Worked steps on a minibinder for a DUF4145 domain-containing protein

The target is a DUF4145 domain-containing protein from Nitrobacteraceae, and the sequence used may be one domain of it.

Target sequence: MPDSDAPLEGKYELQFKKHFEEIDELALTVLKSHLIMESAIDNIIRLVFFHPNLVLDARVSFFMKVQMVRAYALHENEMTIWKLILAISELRNEIAHSLEGAKRETRVASLRKLYLSEAPDLADRHKDYPDHLIVVFASSLCTGFLGEMEQDLTFLRKHIDSIAVRSVPKNKDGTPKKKK

Starting binder, the first incumbent: MKKEKRTKKRVKEFKKNLKGKPIKGAKPNFEEYLEEFLNFSENYSDEIIDELIEPFFYFSEYSLIYKILEEK

In silico complex, binder last:
């Protein structure tokens, strides 16, 4: 396969683009899917932390952000979904840090197993799809889960804010009283 | 164009599926996540697009907060 450093014009450019797209479709899918999922994680952090910029501006790793969000999953912290989220991240890291992607097949196989176990009602229809589509389905599952969590935490945050305002002792001018 | 029409149709169906649920969030919201997946998948067949939507809604009734409120 020719090097992409100097793409050819016309006929050879089209042949190169088609071949390159077929080889790297998994990589493109993983990278795009991870961006959407990370956006969902960041939005949950903005809801659950009163000072979320202390986390988001600190350039905390994606793994650590997932663990922080997972810590808020009172009844759901043991779900396989968290392992699937991290499996997508591990596949993205393999693609981003390995020019050859030597472990891609192993990581996709692990991701496929986790996806089919987490969505058993879909397993028979999805088990034979190619790797890049399994990544799309798994990423869709994870992002939908995080989106539901984000919606519910929005309600919880509004409720907490209402209680916190009523619970803080106040001066006559409405400012919070200092503690002695 | 034809694929953009499919994306907007799927987003409209998503909005209907959320009937009775609050649609809130800082940014992006739930609808925007689905739109991003549909736009990113624009070259896929209609069957694949339909197949991708199902996992997106897989947990819609089992969110953490919904479970907490039901148990009380």
């Amino acid at each position: 396969m020719p090097d992409s450093d100097a793409p050819l014009e016309g006929k050879y450019e089209l042949q190169f683009k088609k071949h390159f797209e077929e080889i790297d479709e998994l990589a493109l899918t993983v990278l795009k899917s991870h961006l959407i999922m990370e956006s969902a994680i960041d939005n949950i952090i903005r809801l659950v932390f009163f000072h979320p910029n202390l986390v988001l501006d600190a350039r905390v790793s994606f793994f650590m952000k997932v663990q922080m969000v997972r810590a808020y999953a009172l009844h759901e912290n043991e779900m396989t979904i968290w392992k699937l989220i991290l499996a997508i991240s591990e596949l993205r890291n393999e693609i981003a840090h390995s020019l050859e992607g030597a472990k891609r097949e192993t990581r996709v196989a692990s991701l496929r197993k986790l996806y089919l176990s987490e969505a058993p009602d879909l397993a028979d229809r999805h088990k034979d799809y190619p790797d890049h589509l399994i990544v799309v389905f798994a990423s869709s599952l994870c992002t939908g889960f995080l989106g539901e969590m984000e919606q519910d935490l929005t309600f919880l945050r509004k409720h907490i804010d209402s209680i916190a305002v009523r619970s803080v002792p106040k001066n006559k001018d409405g400012t919070p009283k200092k503690k002695k | 164009m034809k694929k953009e029409k499919r994306t907007k149709k799927r987003v409209k169906e998503f909005k209907k599926n959320l009937k009775g649920k609050p649609i809130k969030g800082a940014k992006p919201n739930f609808e925007e996540y689905l739109e991003e997946f549909l736009n990113f998948s624009e070259n896929y067949s209609d069957e694949i697009i339909d197949e991708l939507i199902e996992p997106f809604f897989y947990f819609s009734e089992y969110s953490l907060i919904y479970k907490i409120l039901e148990e009380k």

Every structure here is a computed model, and every effect on binding comes from a computed judgement of the interface, not from an experiment.

Q: Does Y33T, a swap in the binder's helix 2, weaken or strengthen predicted binding to the target?

A: It weakens, by prediction, and the incumbent stays. Y33 lies against the target's I36, A40 and T143 and hydrogen-bonds to N43 and E150. T33 only grazes I36 and T143, and both hydrogen bonds are gone. The likely reason is size: threonine keeps a hydroxyl but is much smaller than tyrosine, and has no ring to fill the space.

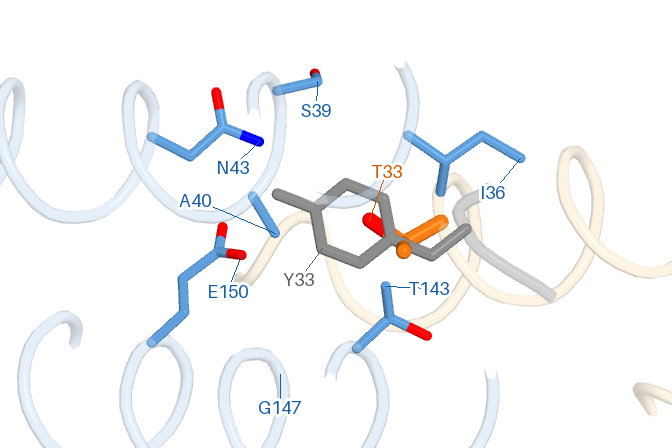
Y33T in close-up, with the old side chain in gray, the new one in orange and the target's I36, S39, A40, N43, T143, G147 and E150 in blue. The close-ups each come from a single predicted structure, whose polar contacts are dashed; a bond that most other predictions lack is treated as absent in the text.

Q: What would you expect if E51D, E54Y and P55E, all in the binder's helix 3, were applied to the incumbent together and then tested against the target?

A: Expect much weaker binding, likely; the incumbent stays. In it, E51 forms a salt bridge with the target's R125, hydrogen-bonds to H126 and rests on F137. E54 also pairs with R125 and touches L122, while P55 sits against L122, H126, F137 and L141. With all three swaps, the model no longer settles on a trustworthy docked arrangement, so there are no new contacts to read. One plausible contributor is the charge that P55E brings to a largely nonpolar patch, but the three effects can't be separated.

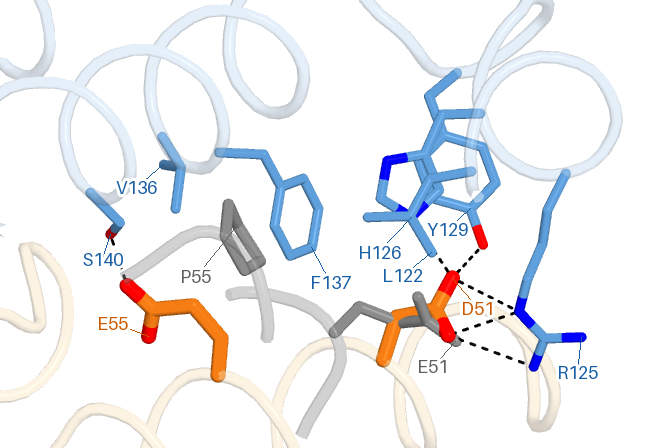
E51D and P55E in close-up, with the target's L122, R125, H126, Y129, V136, F137 and S140.

Q: How would you characterise the impact of K27H, in the loop before the binder's helix 2, on the predicted bound state?

A: The bound state is essentially unaltered in the prediction, and the incumbent stays. K27 only grazes the target's E150. H27 does more: it lies against E150, Q151 and T154 and hydrogen-bonds to T154. Elsewhere, the binder's S60 loses its contact with E148. The added contacts bring no predicted gain, perhaps because they sit at the rim of the interface.

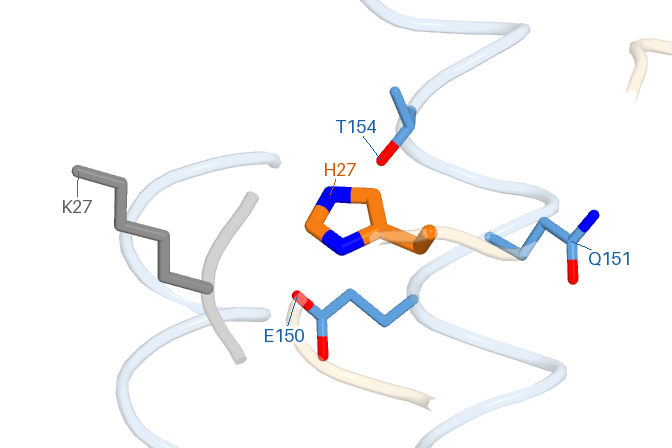
K27H in close-up, with the old binder laid onto the new pose and the target's E150, Q151 and T154 shown.

Q: Does P22V, in a binder loop, weaken or strengthen predicted binding to the target?

A: It weakens greatly, by prediction, and the incumbent stays. P22 has no steady contact with the target, yet with V22 the model loses confidence in how the two proteins dock. The contacts don't explain this. Proline is unusually rigid, so a change in the binder's own shape is possible, but that is only a guess.

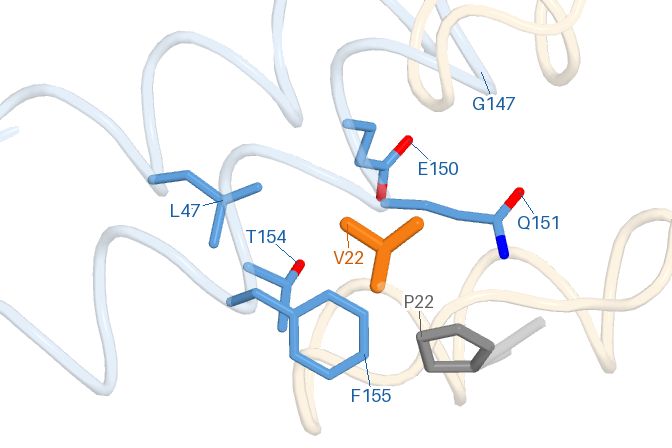
P22V in close-up, with the variant laid onto the earlier design's pose beside the target's L47, G147, E150, Q151, T154 and F155.

Q: What would you expect if K27S, in the same loop as the earlier K27H, were applied to the incumbent and then tested against the target?

A: Expect roughly unchanged binding; the incumbent stays. K27 barely reaches E150, and the shorter, uncharged S27 makes equally light contact with E150 and Q151. S60 again loses its touch on E148. Little contact was at stake here, which probably explains the flat result.

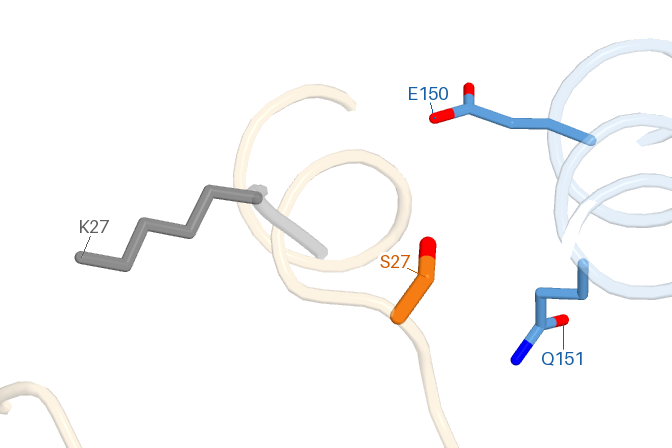
K27S in close-up, with the old binder laid onto the new pose and the target's E150 and Q151 shown.

Q: How would you characterise the impact of E51Y, a lone swap in the binder's helix 3, on the predicted bound state?

A: The bound state is strongly destabilised in the prediction, and the incumbent stays. E51 pairs with the target's R125, hydrogen-bonds to H126 and rests on F137. With Y51, no reliable docked arrangement emerges. Tyrosine is bulkier and lacks the negative charge that answers R125, a likely reason for the loss. This swap came alone, so the result belongs to position 51.

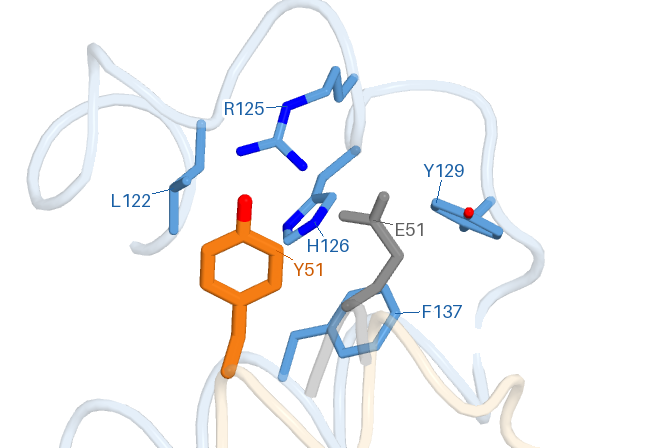
E51Y in close-up, with the variant laid onto the earlier design's pose beside the target's L122, R125, H126, Y129 and F137.

Q: Does the combination of G25E (loop), F37V (helix 2) and Y58K (helix 3) weaken or strengthen predicted binding to the target?

A: Neither; it's steady in the prediction, and the incumbent stays. G25 has no steady contact, and E25 only brushes the target's K158. F37 lies against I36, S139, S140 and T143; the smaller V37 keeps S140 and T143. Y58 covers A119, D121, L122 and L141, whereas K58 keeps L141 and forms a salt bridge with D121. That opposite-charge pairing may offset lost packing, but the combination can't show which swap helps or hurts.

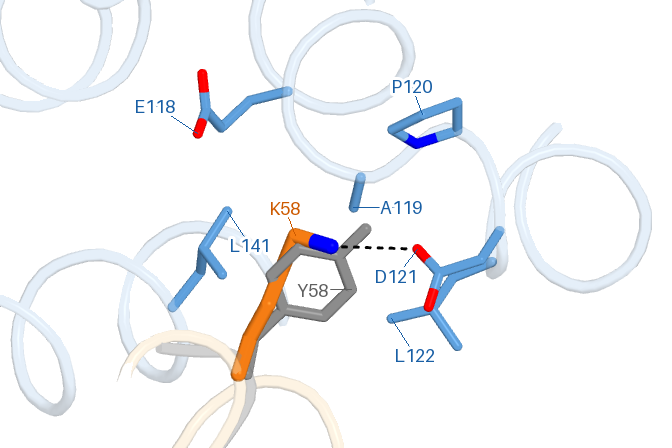
Y58K in close-up, with the target's E118, A119, P120, D121, L122 and L141.

Q: What would you expect if E51L, F56N and Y58M, all in the binder's helix 3, were applied to the incumbent and then tested against the target?

A: Expect much weaker binding, likely; the incumbent stays. E51 has its charge pairing with R125, and Y58 covers A119, D121, L122 and L141. F56 lies against S140, T143 and G144, and its backbone hydrogen-bonds to S140. The model finds no dependable docking for the triple variant. E51L removes the charge facing R125, which probably matters given E51Y, but the shares of the other two swaps stay unknown.

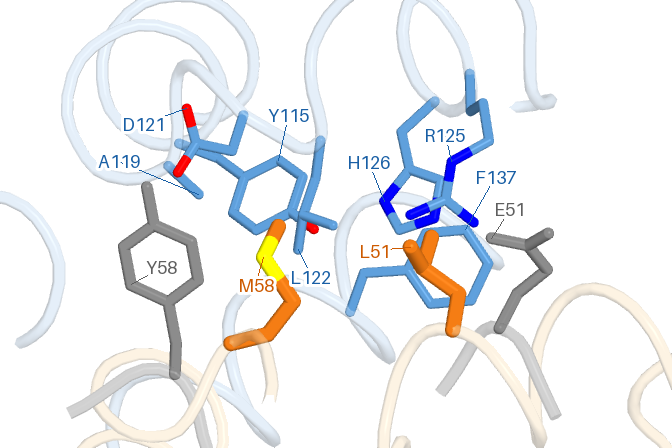
E51L and Y58M in close-up, with the variant laid onto the earlier design's pose beside the target's Y115, A119, D121, L122, R125, H126 and F137.

Q: How would you characterise the impact of K27N and P28Q (loop) with F59K (helix 3) on the predicted bound state?

A: The bound state is essentially unaltered in the prediction, and the incumbent stays. N27 grazes the target's Q151 instead of E150, and Q28 loses P28's faint touch on E150. F59 lies against M79, I81, E118, L141 and F145. K59 keeps all of these but M79, and adds a salt bridge with E118 and a hydrogen bond to its backbone. Lysine's long chain and positive charge may make up for the lost ring, though the swaps came together.

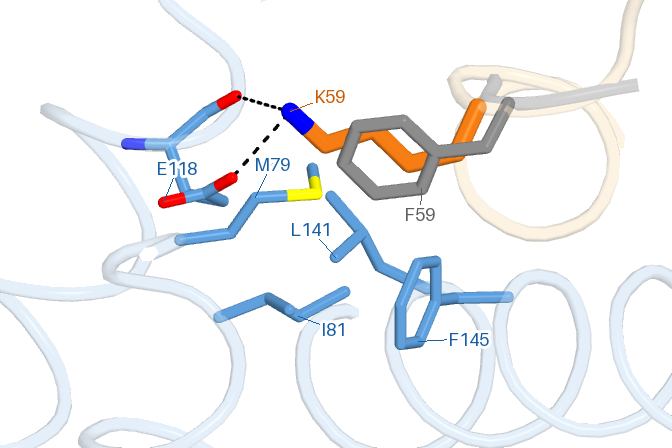
F59K in close-up, with the target's M79, I81, E118, L141 and F145.

Q: Does Y58N, a lone swap in the binder's helix 3, weaken or strengthen predicted binding to the target?

A: It weakens, by prediction, and the incumbent stays. Y58 covers A119, D121, L122 and L141, while N58 keeps only L141. The binder's I23 and Y62 pick up contacts with F155, M79 and F145, but these don't appear to compensate. Asparagine is smaller than tyrosine and, unlike lysine, carries no charge to pair with D121, which probably leaves this spot underused.

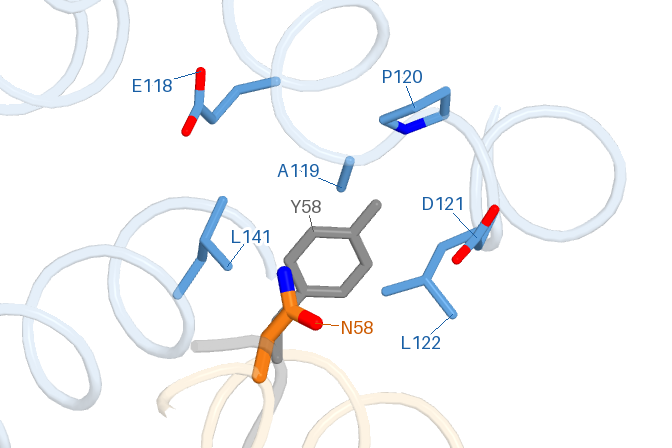
Y58N in close-up, with the target's E118, A119, P120, D121, L122 and L141.

Q: What would you expect if F59G and S63G (helix 3) and L64S (the loop after it) were applied to the incumbent and then tested against the target?

A: Expect stronger binding, probably; the triple variant becomes the incumbent. G59 only grazes L141, G144 and F145, so much of F59's packing is gone. S63 gives up its hydrogen bond to D152, but G63's backbone forms one with H75. L64 loses its packing on H75, and S64 hydrogen-bonds to D152. The binder's R10 also gains a salt bridge with E148. Serine's polarity suits D152, a possible part of the reason, but the contacts don't fully explain the gain or divide the credit.

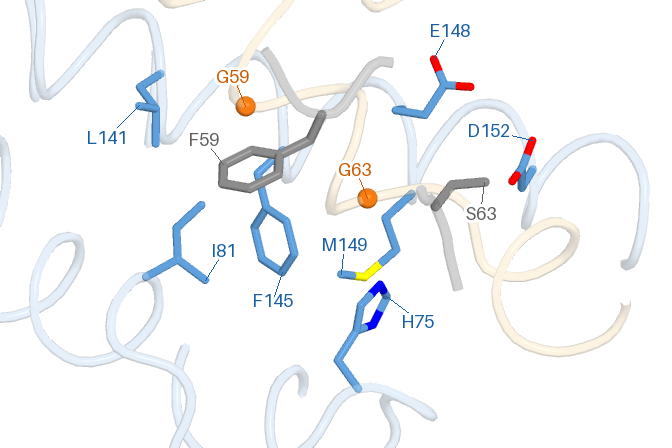
F59G and S63G in close-up, with the target's H75, I81, L141, F145, E148, M149 and D152.

Q: How would you characterise the impact of F56V (helix 3) with I65Q and I68F (helix 4), made on the new incumbent, on the predicted bound state?

A: The bound state is strongly destabilised in the prediction, and the incumbent stays. V56 only grazes S140, L141 and G144 and loses the backbone hydrogen bond to S140. Q65 trades I65's packing on D152 and L153 for hydrogen bonds to the backbone of L74, H75 and E76. F68 loses I68's contact with H75. Valine's smaller side chain may be part of the cause, but the three swaps can't be told apart here.

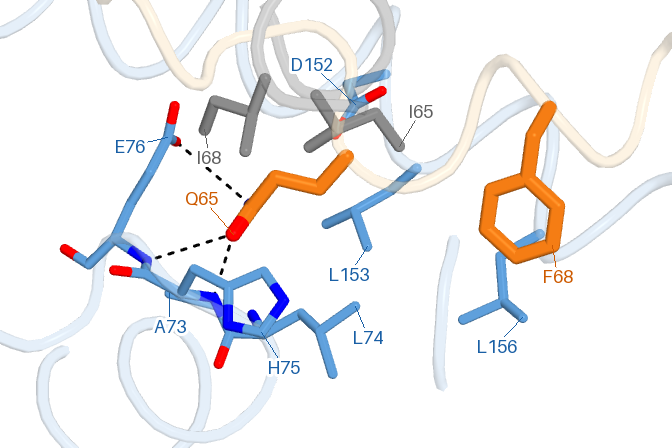
I65Q and I68F in close-up, with the target's A73, L74, H75, E76, D152, L153 and L156.

Q: Does R10Y, in the binder's helix 1, weaken or strengthen predicted binding to the target?

A: Neither; it's steady in the prediction, and the incumbent stays. R10 forms a salt bridge with the target's E148, while Y10 has no steady contact. S64 now lies against E148, which might cover some of the loss. Either way, the model seems to place little value on R10's charge pairing.

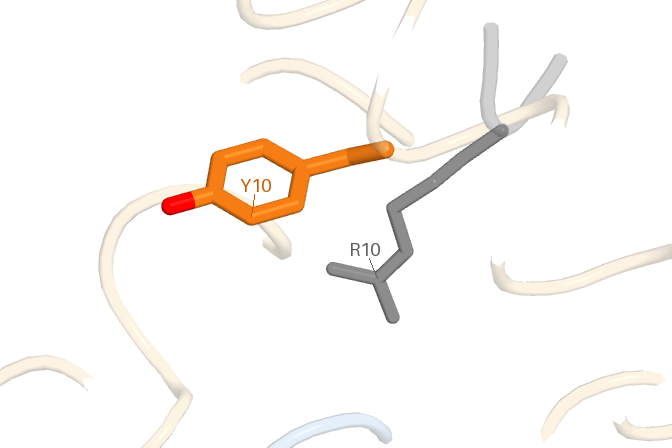
R10Y in close-up, with the old binder laid onto the new pose and no target residue close enough to be drawn.

Q: What would you expect if P55L, in the binder's helix 3, were applied to the incumbent and then tested against the target?

A: Expect stronger binding, probably; L55 joins the incumbent. P55 rests against L122, H126, F137 and L141. L55 keeps the first three and reaches Y115, though it gives up L141. Leucine is nonpolar like proline but somewhat larger, which likely suits this mostly nonpolar patch.

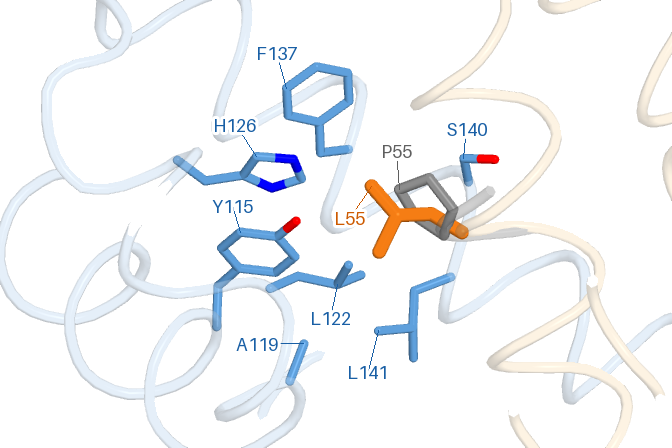
P55L in close-up, with the target's Y115, A119, L122, H126, F137, S140 and L141.

Q: How would you characterise the impact of F30Q, in the binder's helix 2, on the predicted bound state?

A: The bound state is essentially unaltered in the prediction, and the incumbent stays. F30 lies against G147 and E148. Q30 keeps G147 and hydrogen-bonds to E148. A polar contact apparently stands in for the aromatic one.

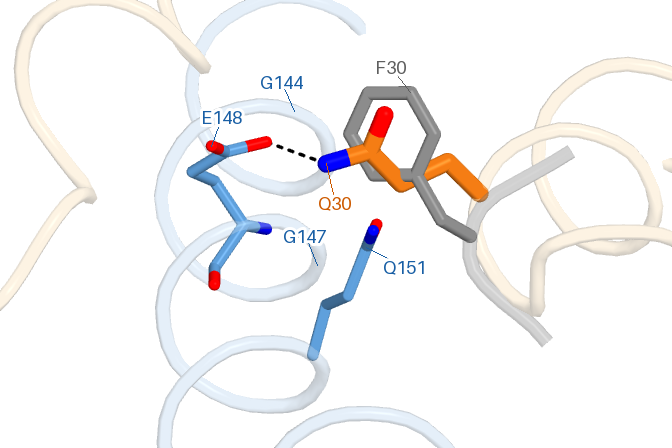
F30Q in close-up, with the target's G144, G147, E148 and Q151.

Q: Does E47K, at the start of the binder's helix 3, weaken or strengthen predicted binding to the target?

A: Neither; it's steady in the prediction, and the incumbent stays. E47 and K47 both merely graze the target's Y129. Reversing the charge probably matters little because neither side chain is engaged.

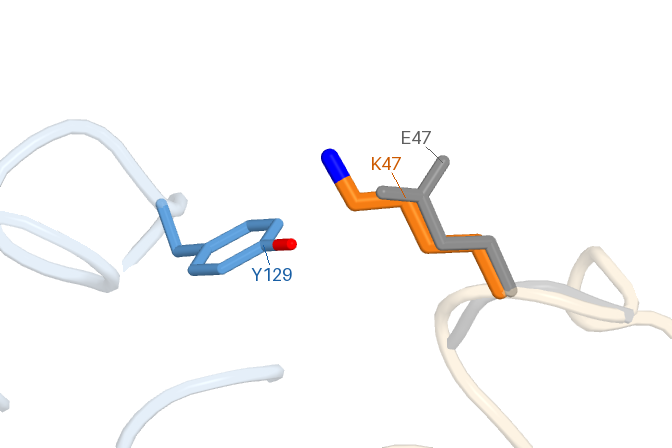
E47K in close-up, with the target's Y129.

Q: What would you expect if Y62K, in the binder's helix 3, were applied to the incumbent and then tested against the target?

A: Expect stronger binding, probably; K62 joins the incumbent. Y62 lies against M79, I81 and F145, and its backbone hydrogen-bonds to H75. K62 keeps that backbone bond and I81 but drops M79 and F145. Nearby, Y58 gains a hydrogen bond to E118, a possible source of the gain, though S60 and S64 lose contacts. The contacts give no clear verdict.

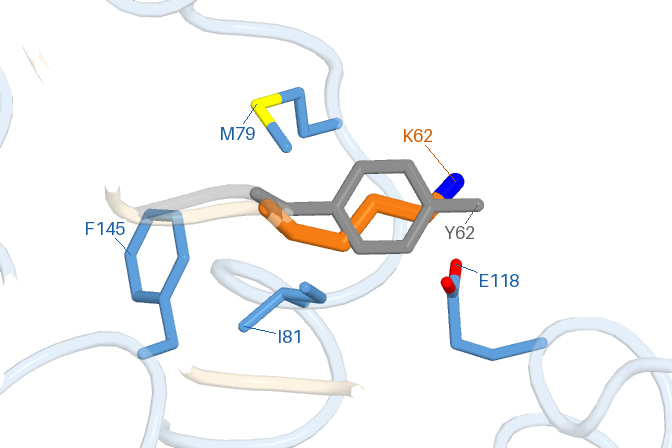
Y62K in close-up, with the target's M79, I81, E118 and F145.

Q: How would you characterise the impact of F56V, now alone in the binder's helix 3, on the predicted bound state?

A: The bound state is destabilised in the prediction, and the incumbent stays. F56 lies against S140, T143 and G144, with a backbone hydrogen bond to S140. V56 keeps only packing on S140, and L52 loses its own backbone hydrogen bond there. Valine is probably too small to fill the space. Position 56 therefore matters by itself, so F56V may well have contributed to the earlier triple's poor result.

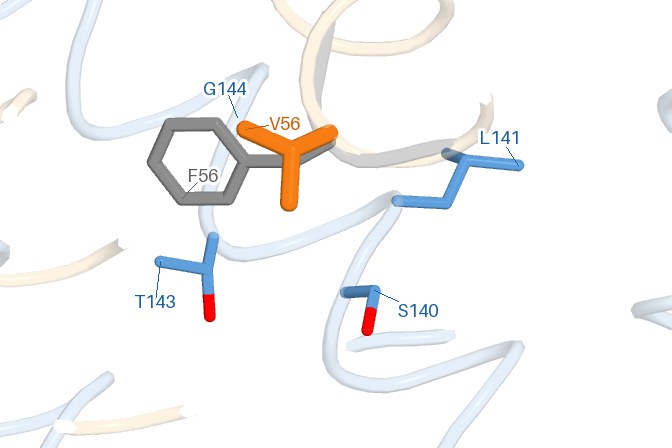
F56V in close-up, with the target's S140, L141, T143 and G144.

The last incumbent is the overall best, predicted to bind far better than the start. It carries P55L, F59G, Y62K, S63G and L64S.

Final binder: MKKEKRTKKRVKEFKKNLKGKPIKGAKPNFEEYLEEFLNFSENYSDEIIDELIELFFYGSEKGSIYKILEEK

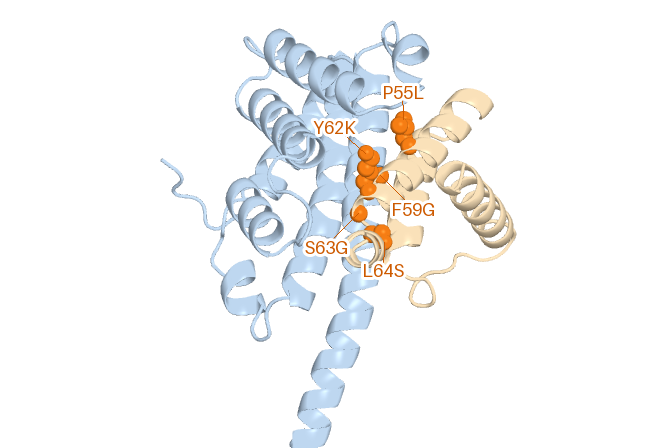
The whole final complex, with the target in pale blue, the binder in pale orange and the side chains that differ from the start as orange spheres.

What does this target want from a binder? The predictions favor a negative charge at position 51, facing R125 and H126: tyrosine there fails alone, and aspartate and leucine fail in company. They favor large aromatic side chains at 33 and 56, since threonine and valine each do worse. At 58, tyrosine beats asparagine; lysine may be tolerable, but was only tried in company. Position 55 favors leucine over proline, and glutamate appears only in a failed combination.

F37, F40, I48 and L52 form much of the remaining nonpolar contact. Of these, only F37 was swapped, to valine within a neutral combination, so keeping the others nonpolar is a sensible inference, not a tested rule. Near H75 and D152, the predictions favor G59, G63 and S64 as a set, and lysine over tyrosine at 62. More packing is not always better.

Positions 10, 27, 30 and 47 tolerate the changes tried, so they are low-risk places to vary. Avoid disturbing P22, even though it has no steady contact with the target, and be wary of I65Q and I68F, whose separate effects remain unknown.